Side-chain preferences of a minibinder against a DUF7768 domain-containing protein

The site on this DUF7768 domain-containing protein posed a problem of mixed chemistry. Its helices and loops placed aromatic and aliphatic groups among charged and polar ones, so a binder had to cover nonpolar surface while leaving the polar groups either a partner or access to water.

Target sequence: MAIVYIASPYKALAVRESQRKAWAISIATQECLKIMRECEGFTPVSPILQFSYLDEEKHREIALKMGLELLKASDYIYMSTHEDAKYSQGMQEELALAKKLGIKELTLDLPL

Starting design, a helical minibinder of 79 residues: SLRARLRQAMRERFVERYGGLPGIDYDALDRFIDAAVATFMAIFDVDDDELSEAEIAEHLEASRPHINHTLKYFIVLNR

Folding the sequences together gives this model.
């Protein structure tokens, strides 16, 4: 059983600020469900879903620290394929850290 | 309405991108789209009866990347 850290966009989403968290949760949920369906033996974990009870603006520093601990405990990282993910500085930082820690990138071979 | 326009947009986008695939259960697709529209409407948190045409167009345009992402998830569920 392997743990997969789900990297998905938050601040990079081109959405209204009042809707940002809800969009981020929806996207992360869909990514977790895709991993569950496509990757037998993998357990998806999302920092967005895990820490959704926190106010991102008020608790940014501790949320980042807890996300780092979650990544360190993971065997793989999965990078969301949502269109806004390509502009996410946070996701690029997560990927770079995963590489330094020897955490492999999991990719899905989906038909589109 | 925004709800009706979202439903239409999702169905049209699915046919455009995936309409050539065999074995698609379109009744399941329509149920999935209804649930996805309800989720989008909850995220928007607006009174659909009070939206102008300009506001509807704005929400629809902003929704495109999320529609694409959501429909890809349906493909995973049904493959």
């Amino acid at each position: 059983m392997a743990i997969v850290y789900i990297a998905s966009p938050y601040k990079a989403l081109a959405v209204r600020e009042s809707q940002r968290k809800a969009w981020a949760i929806s996207i992360a949920t869909q990514e977790c469900l895709k991993i569950m369906r496509e990757c037998e033996g993998f357990t998806p974990v999302s920092p967005i879903l895990q820490f959704s009870y926190l106010d991102e603006e008020k608790h940014r520093e501790i949320a980042l620290k807890m996300g780092l601990e979650l990544l360190k405990a993971s065997d793989y990282i999965y990078m969301s394929t949502h269109e806004d993910a390509k502009y996410s500085q946070g996701m690029q930082e997560e990927l770079a850290l995963a590489k330094k820690l020897g955490i492999k990138e999991l990719t899905l071979d989906l038909p589109l | 309405s925004l709800r009706a326009r979202l439903r239409q947009a999702m169905r049209e986008r699915f046919v455009e991108r995936y309409g050539g695939l065999p074995g698609i259960d379109y009744d399941a697709l329509d149920r999935f789209i209804d649930a996805a529209v309800a989720t989008f409407m909850a995220i928007f948190d607006v009174d659909d009866d009070e939206l102008s045409e300009a506001e509807i167009a704005e929400h629809l345009e902003a929704s495109r990347p999320h529609i694409n992402h959501t429909l890809k998830y349906f493909i995973v569920l049904n493959r």

All structures and effects on binding described here were predicted by computation, and none was measured in an experiment.

1. H69R, in binder helix 3, weakened the modelled interaction relative to the starting design. His69 had lain against target Ile27, Gln30, Glu31 and His82 and hydrogen-bonded to Gln30. The arginine design could not be placed reliably, so a poor fit of the long, charged side chain was only an inference.

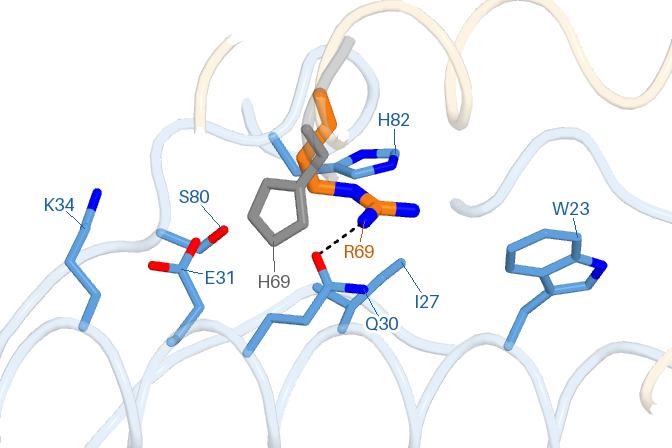
H69R, with the old side chain in gray, the new one in orange and target residues, including Ile27, Gln30, Glu31 and His82, in blue. The close-ups each come from a single predicted structure, whose polar contacts are dashed; some don't hold up in repeat predictions, and the text doesn't count them.

2. L77E, near the end of helix 3, left the modelled interaction about as strong as before and was not kept. Glutamate rested on target Arg37 as leucine had, without forming a salt bridge. Elsewhere, binder Arg79 reached target Pro111, while binder Tyr73 lost touch with target Gln30.

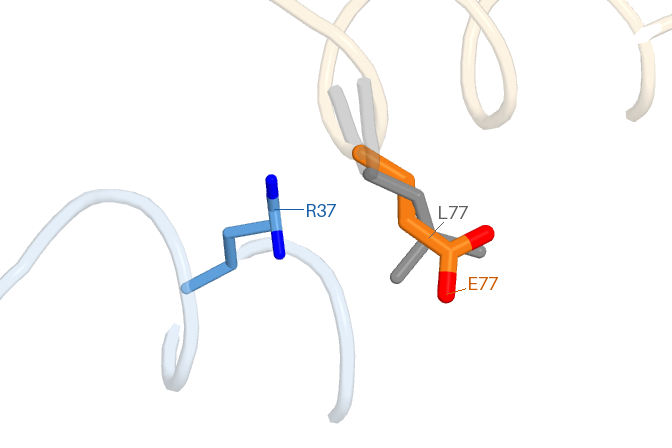
L77E beside target Arg37.

3. With F44H, in helix 2, the modelled interaction got weaker. Phe44 had packed against target Trp23, and no dependable arrangement emerged for its replacement. The smaller, more polar imidazole was probably a poorer partner for the indole ring.

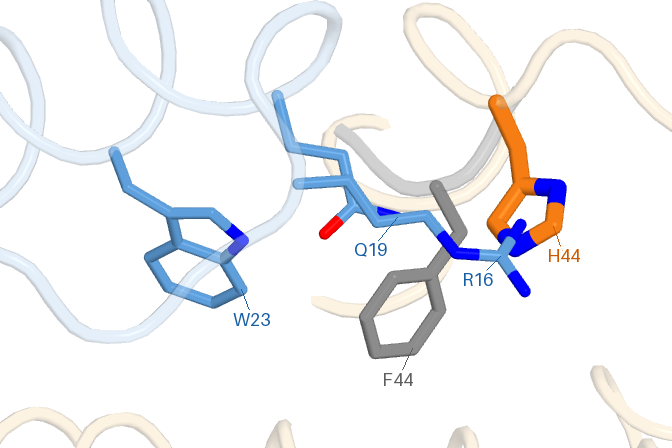
F44H with target Arg16, Gln19 and Trp23.

4. H66W, in helix 3, also gave a weaker modelled interaction. His66 had touched target Val15 and Trp23 and hydrogen-bonded to target His82. The geometry of the new complex was uncertain, but tryptophan may have been too bulky to fit there and preserve that bond.

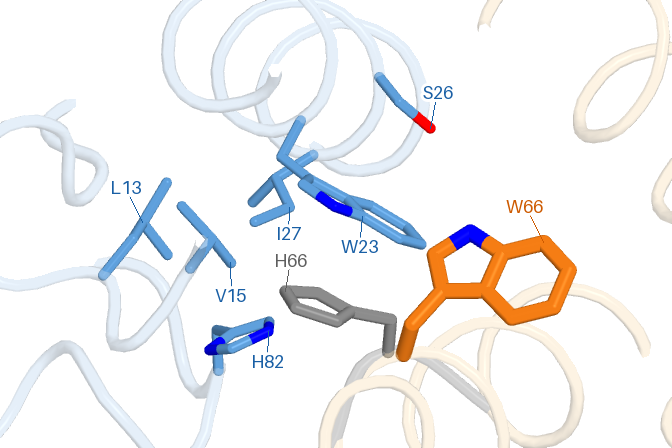
H66W laid onto the earlier design's pose, with target Val15, Trp23 and His82.

5. F44Y made no appreciable difference to the modelled interaction, and the starting design remained the running best. Tyrosine retained target Trp23 and also reached Gln19, while binder Val76 picked up target Arg37. Together with F44H, this suggested that a six-membered aromatic ring suited the position, with or without a hydroxyl.

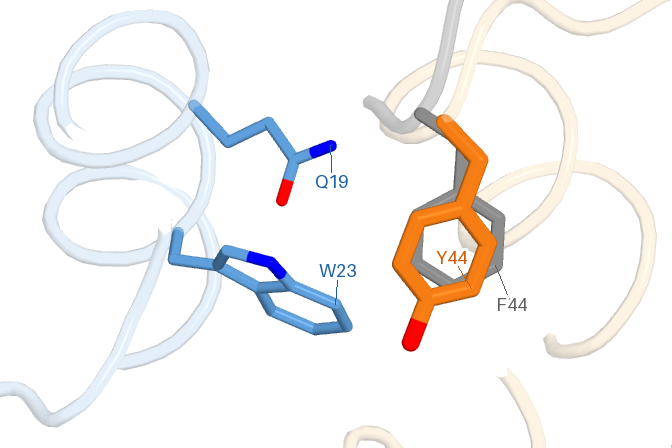
F44Y with target Gln19 and Trp23.

6. Y73L, in helix 3, strengthened the modelled interaction and became the running best. Leucine met the same target residues as tyrosine, namely Gln30, Leu33 and Lys34, and binder Val76 exchanged target Leu110 for Arg37. A compact aliphatic group may have fitted the hydrocarbon portions of these side chains better than a rigid ring.

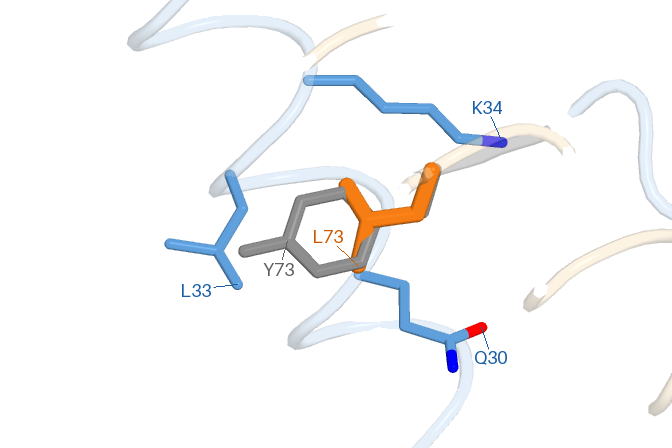
Y73L with target Gln30, Leu33 and Lys34.

7. L77I produced a weaker modelled interaction than the running best. Both isomers leaned on target Arg37, so the contacts did not explain the difference. Isoleucine branches next to the backbone and generally suits a helix less well, which may have contributed.

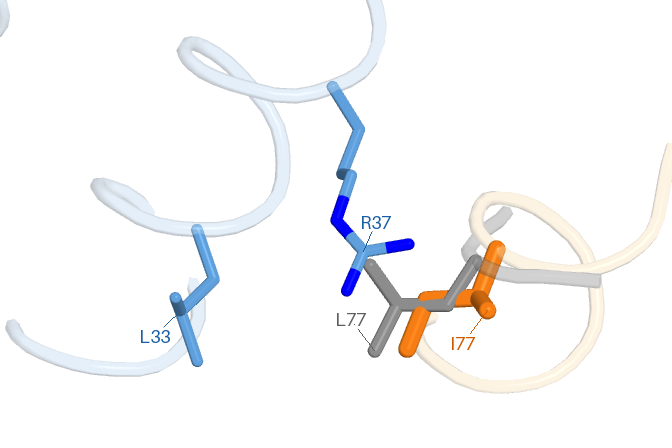
L77I with target Leu33 and Arg37.

8. After F40L, in helix 2, the modelled interaction became weaker. Leucine still touched target Trp23, but presumably covered the indole less well than a flat ring. Other contacts shifted too: binder His66 moved its hydrogen bond from target His82 to Ser26, and binder His69 moved its bond from target Gln30 to Glu31, against which it no longer packed.

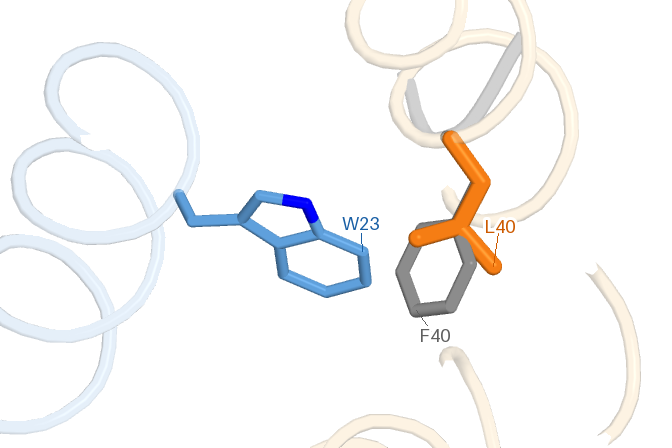
F40L beside target Trp23.

9. I43L, in helix 2, made the modelled interaction far weaker. Ile43 had nestled among target Gln19, Ala22 and Trp23, whereas the leucine design had no trustworthy placement. Because the two residues share size and hydrophobicity, the loss pointed to a requirement for shape.

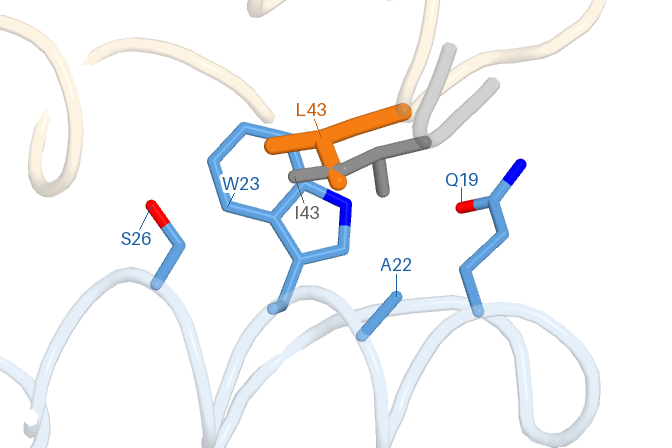
I43L with target Gln19, Ala22, Trp23 and Ser26.

10. With H66D, the modelled interaction held roughly steady, and histidine was retained. Aspartate reproduced both the contact with target Trp23 and the hydrogen bond to target His82. In light of H66W, the position appeared to need a modestly sized polar group, not necessarily a ring.

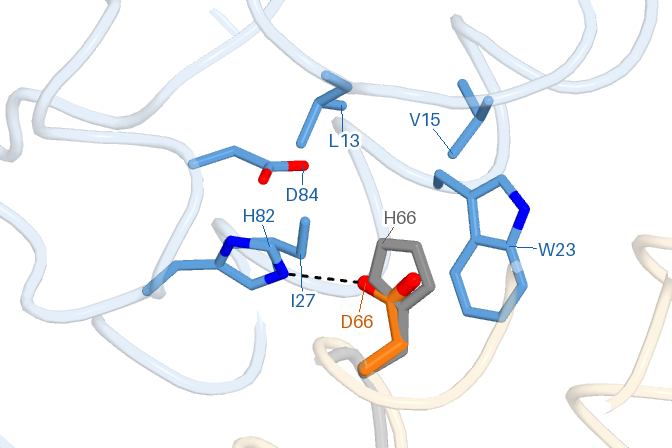
H66D with target Val15, Trp23, His82 and Asp84.

11. R79E, at the binder's C-terminus, left the strength of the modelled interaction essentially unchanged and was not carried forward. A salt bridge with target Glu38 gave way to neighboring negative charges, and a hydrogen bond to the backbone of target Asp109 disappeared. The residue's backbone bond to target Arg37 survived, and binder Val76 regained target Leu110. A mobile, solvated chain end might explain why the charge reversal mattered so little.

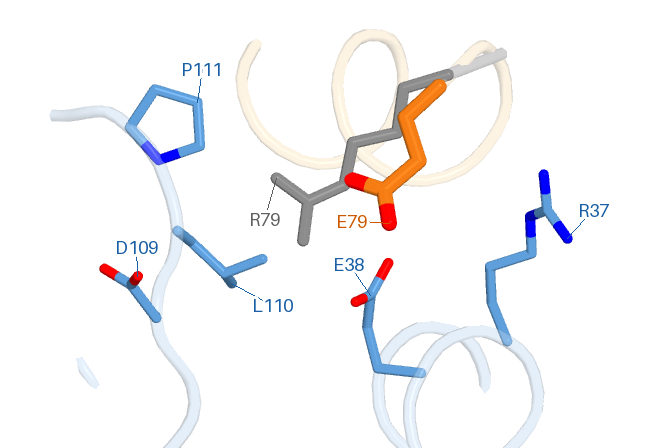
R79E with target Arg37, Glu38 and Asp109.

12. T39E, in helix 2, made the modelled interaction far stronger and joined Y73L in the running best. Threonine had only grazed target Ser26, whereas glutamate formed a hydrogen bond with it. The longer side chain probably helped by bringing a good acceptor within reach of the serine hydroxyl.

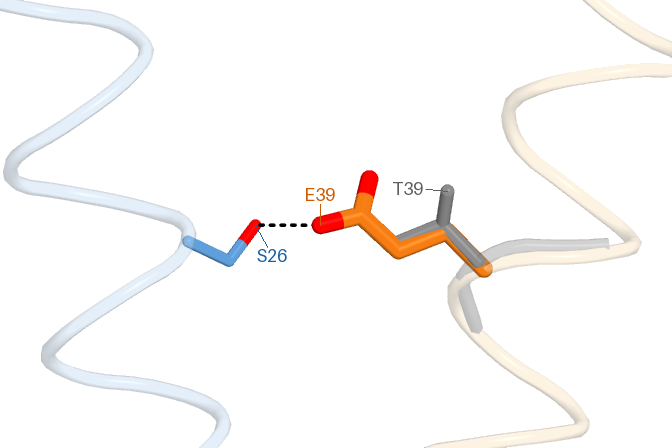
T39E beside target Ser26.

13. I43V weakened the modelled interaction sharply. Valine still contacted target Gln19, Ala22 and Trp23, although binder Lys72 lost its packing against target Pro111. The contacts alone did not account for so large an effect, but with I43L it implied that a close fit required both the length and the branching of isoleucine.

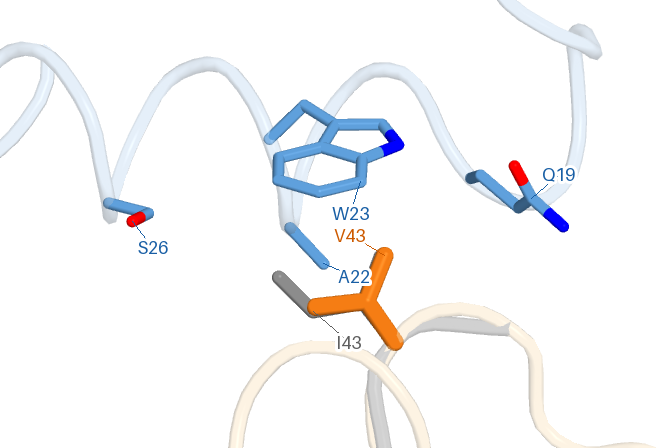
I43V with target Gln19, Ala22, Trp23 and Ser26.

14. With A62E, in helix 3, the modelled interaction got stronger, and the mutation was carried forward. Alanine had scarcely reached target Ala14, while glutamate lay along target Arg16 and formed a salt bridge with it. Binder His59 also came against Arg16, and binder His66 left target Val15. The gain plausibly came from more fully engaging an arginine that already paired with binder Glu58.

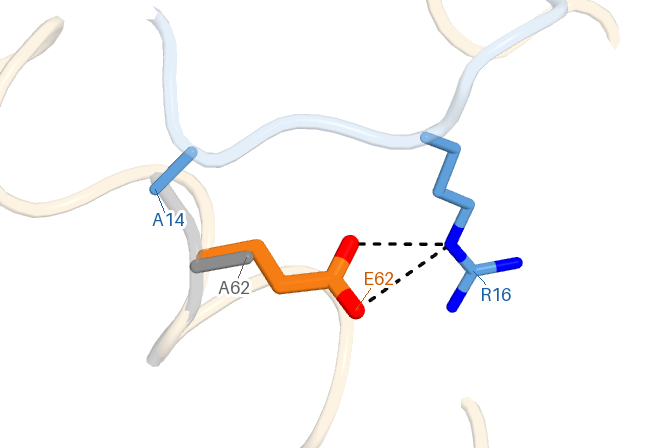
A62E with target Ala14 and Arg16.

15. H69F yielded a stronger modelled interaction and entered the running best. Phenylalanine kept the packing against target Ile27, Gln30, Glu31 and His82 but gave up the hydrogen bonds that histidine by then made to Gln30 and Glu31. A backbone hydrogen bond from binder Leu77 to target Arg37 was also lost. Covering this patch with a larger, nonpolar ring apparently outweighed those bonds, perhaps because burying histidine means stripping it of water.

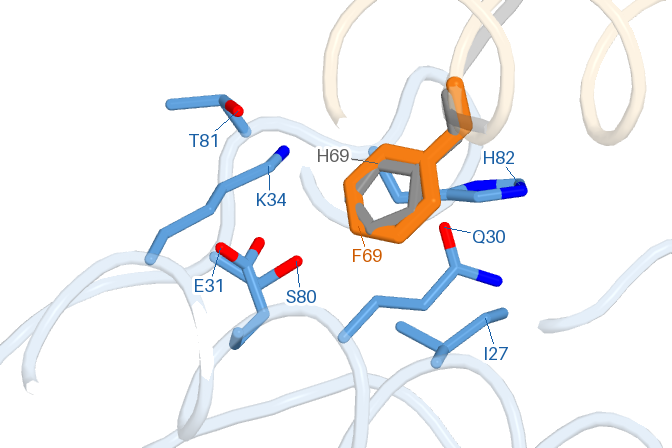
H69F with target Ile27, Gln30, Glu31 and His82.

16. F69L reduced the strength of the modelled interaction. Leucine reached target Ile27, Gln30 and His82 but not Glu31. Binder Lys72 stopped packing against target Pro111, and binder Arg79 lost its bond to the target Asp109 backbone, while new contacts from binder His66, Thr70 and Val76 did not compensate. The broad face of the ring therefore seemed to matter in addition to its hydrophobicity.

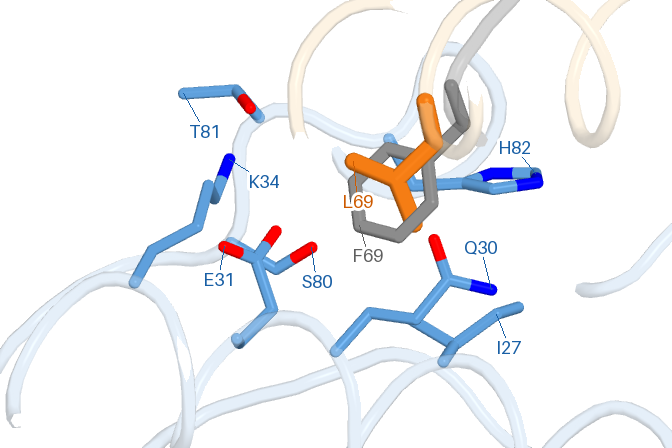
F69L with target Ile27, Gln30, Glu31 and His82.

17. When L73F was introduced, the modelled interaction got weaker. Phenylalanine touched target Gln30 and Leu33 but lost Lys34. Binder Val76 also lost target Arg37, while binder His66 regained target Val15. Since tyrosine had likewise fared worse than leucine, the ring itself, more than the hydroxyl, was the likely drawback.

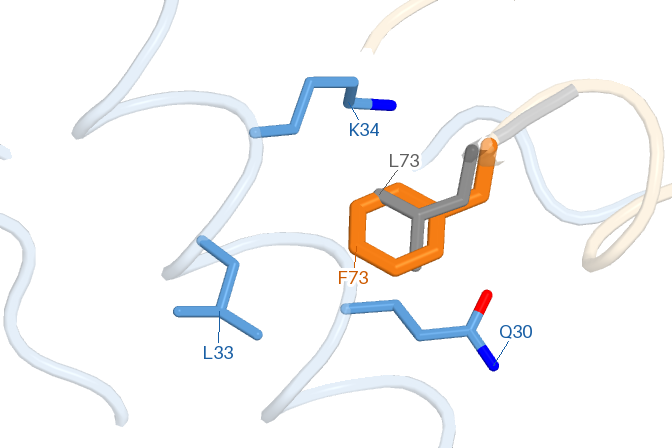
L73F with target Gln30, Leu33 and Lys34.

18. E62D led to a weaker modelled interaction. Aspartate, one methylene shorter, only brushed target Arg16 and lost the salt bridge. Hydrogen bonds gained from binder His59 to Arg16 and from the binder Leu77 backbone to target Arg37 did not offset this. The negative charge seemed useful only if it could reach its partner.

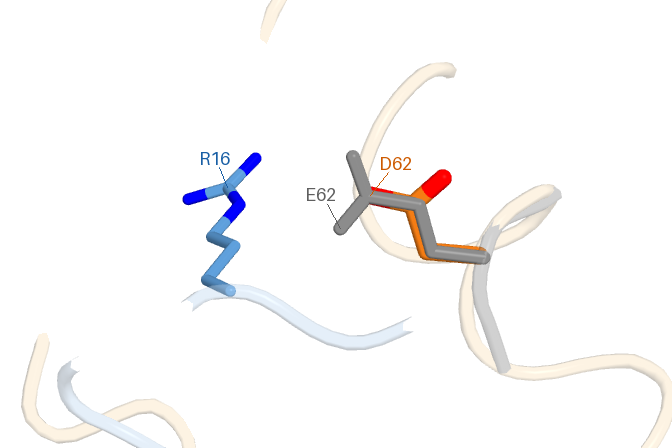
E62D beside target Arg16.

The best design overall carried T39E, A62E, H69F and Y73L. Its modelled interaction was far stronger than that of the starting design, and its interface was predicted with confidence.

Final sequence: SLRARLRQAMRERFVERYGGLPGIDYDALDRFIDAAVAEFMAIFDVDDDELSEAEIAEHLEESRPHINFTLKLFIVLNR

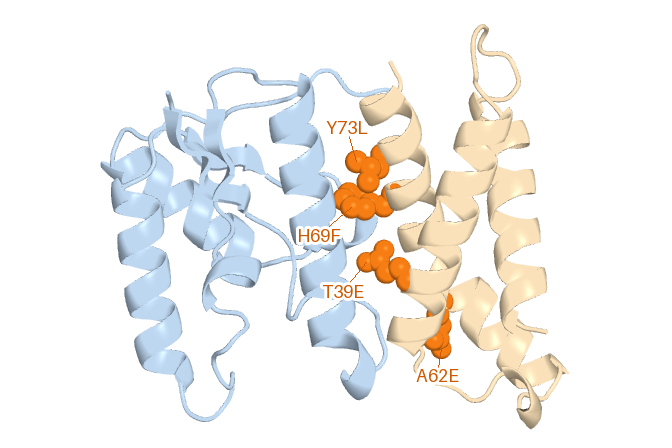
The whole final complex, with the target in pale blue, the binder in pale orange and the side chains that differ from the start as orange spheres.

Taken together, the predictions favored closely fitted nonpolar side chains on binder helices 2 and 3. Around target Trp23, they preferred isoleucine at binder position 43, phenylalanine at 40 and either phenylalanine or tyrosine at 44. Along the target helix from Ile27 to Lys34, they preferred phenylalanine at binder position 69 but leucine at 73. They also favored acidic side chains long enough to reach polar partners, with glutamate at binder position 39 for target Ser26 and at 62 for target Arg16. Histidine or aspartate at binder position 66 served target His82 about equally, and binder positions 77 and 79 tolerated glutamate without benefit.

The predictions argued most strongly against replacing binder Ile43, even with leucine or valine. Elsewhere in the binder, they disfavored leucine at 40, histidine at 44, the shorter acid at 62, tryptophan at 66, arginine or leucine at 69, aromatic rings at 73 and isoleucine at 77.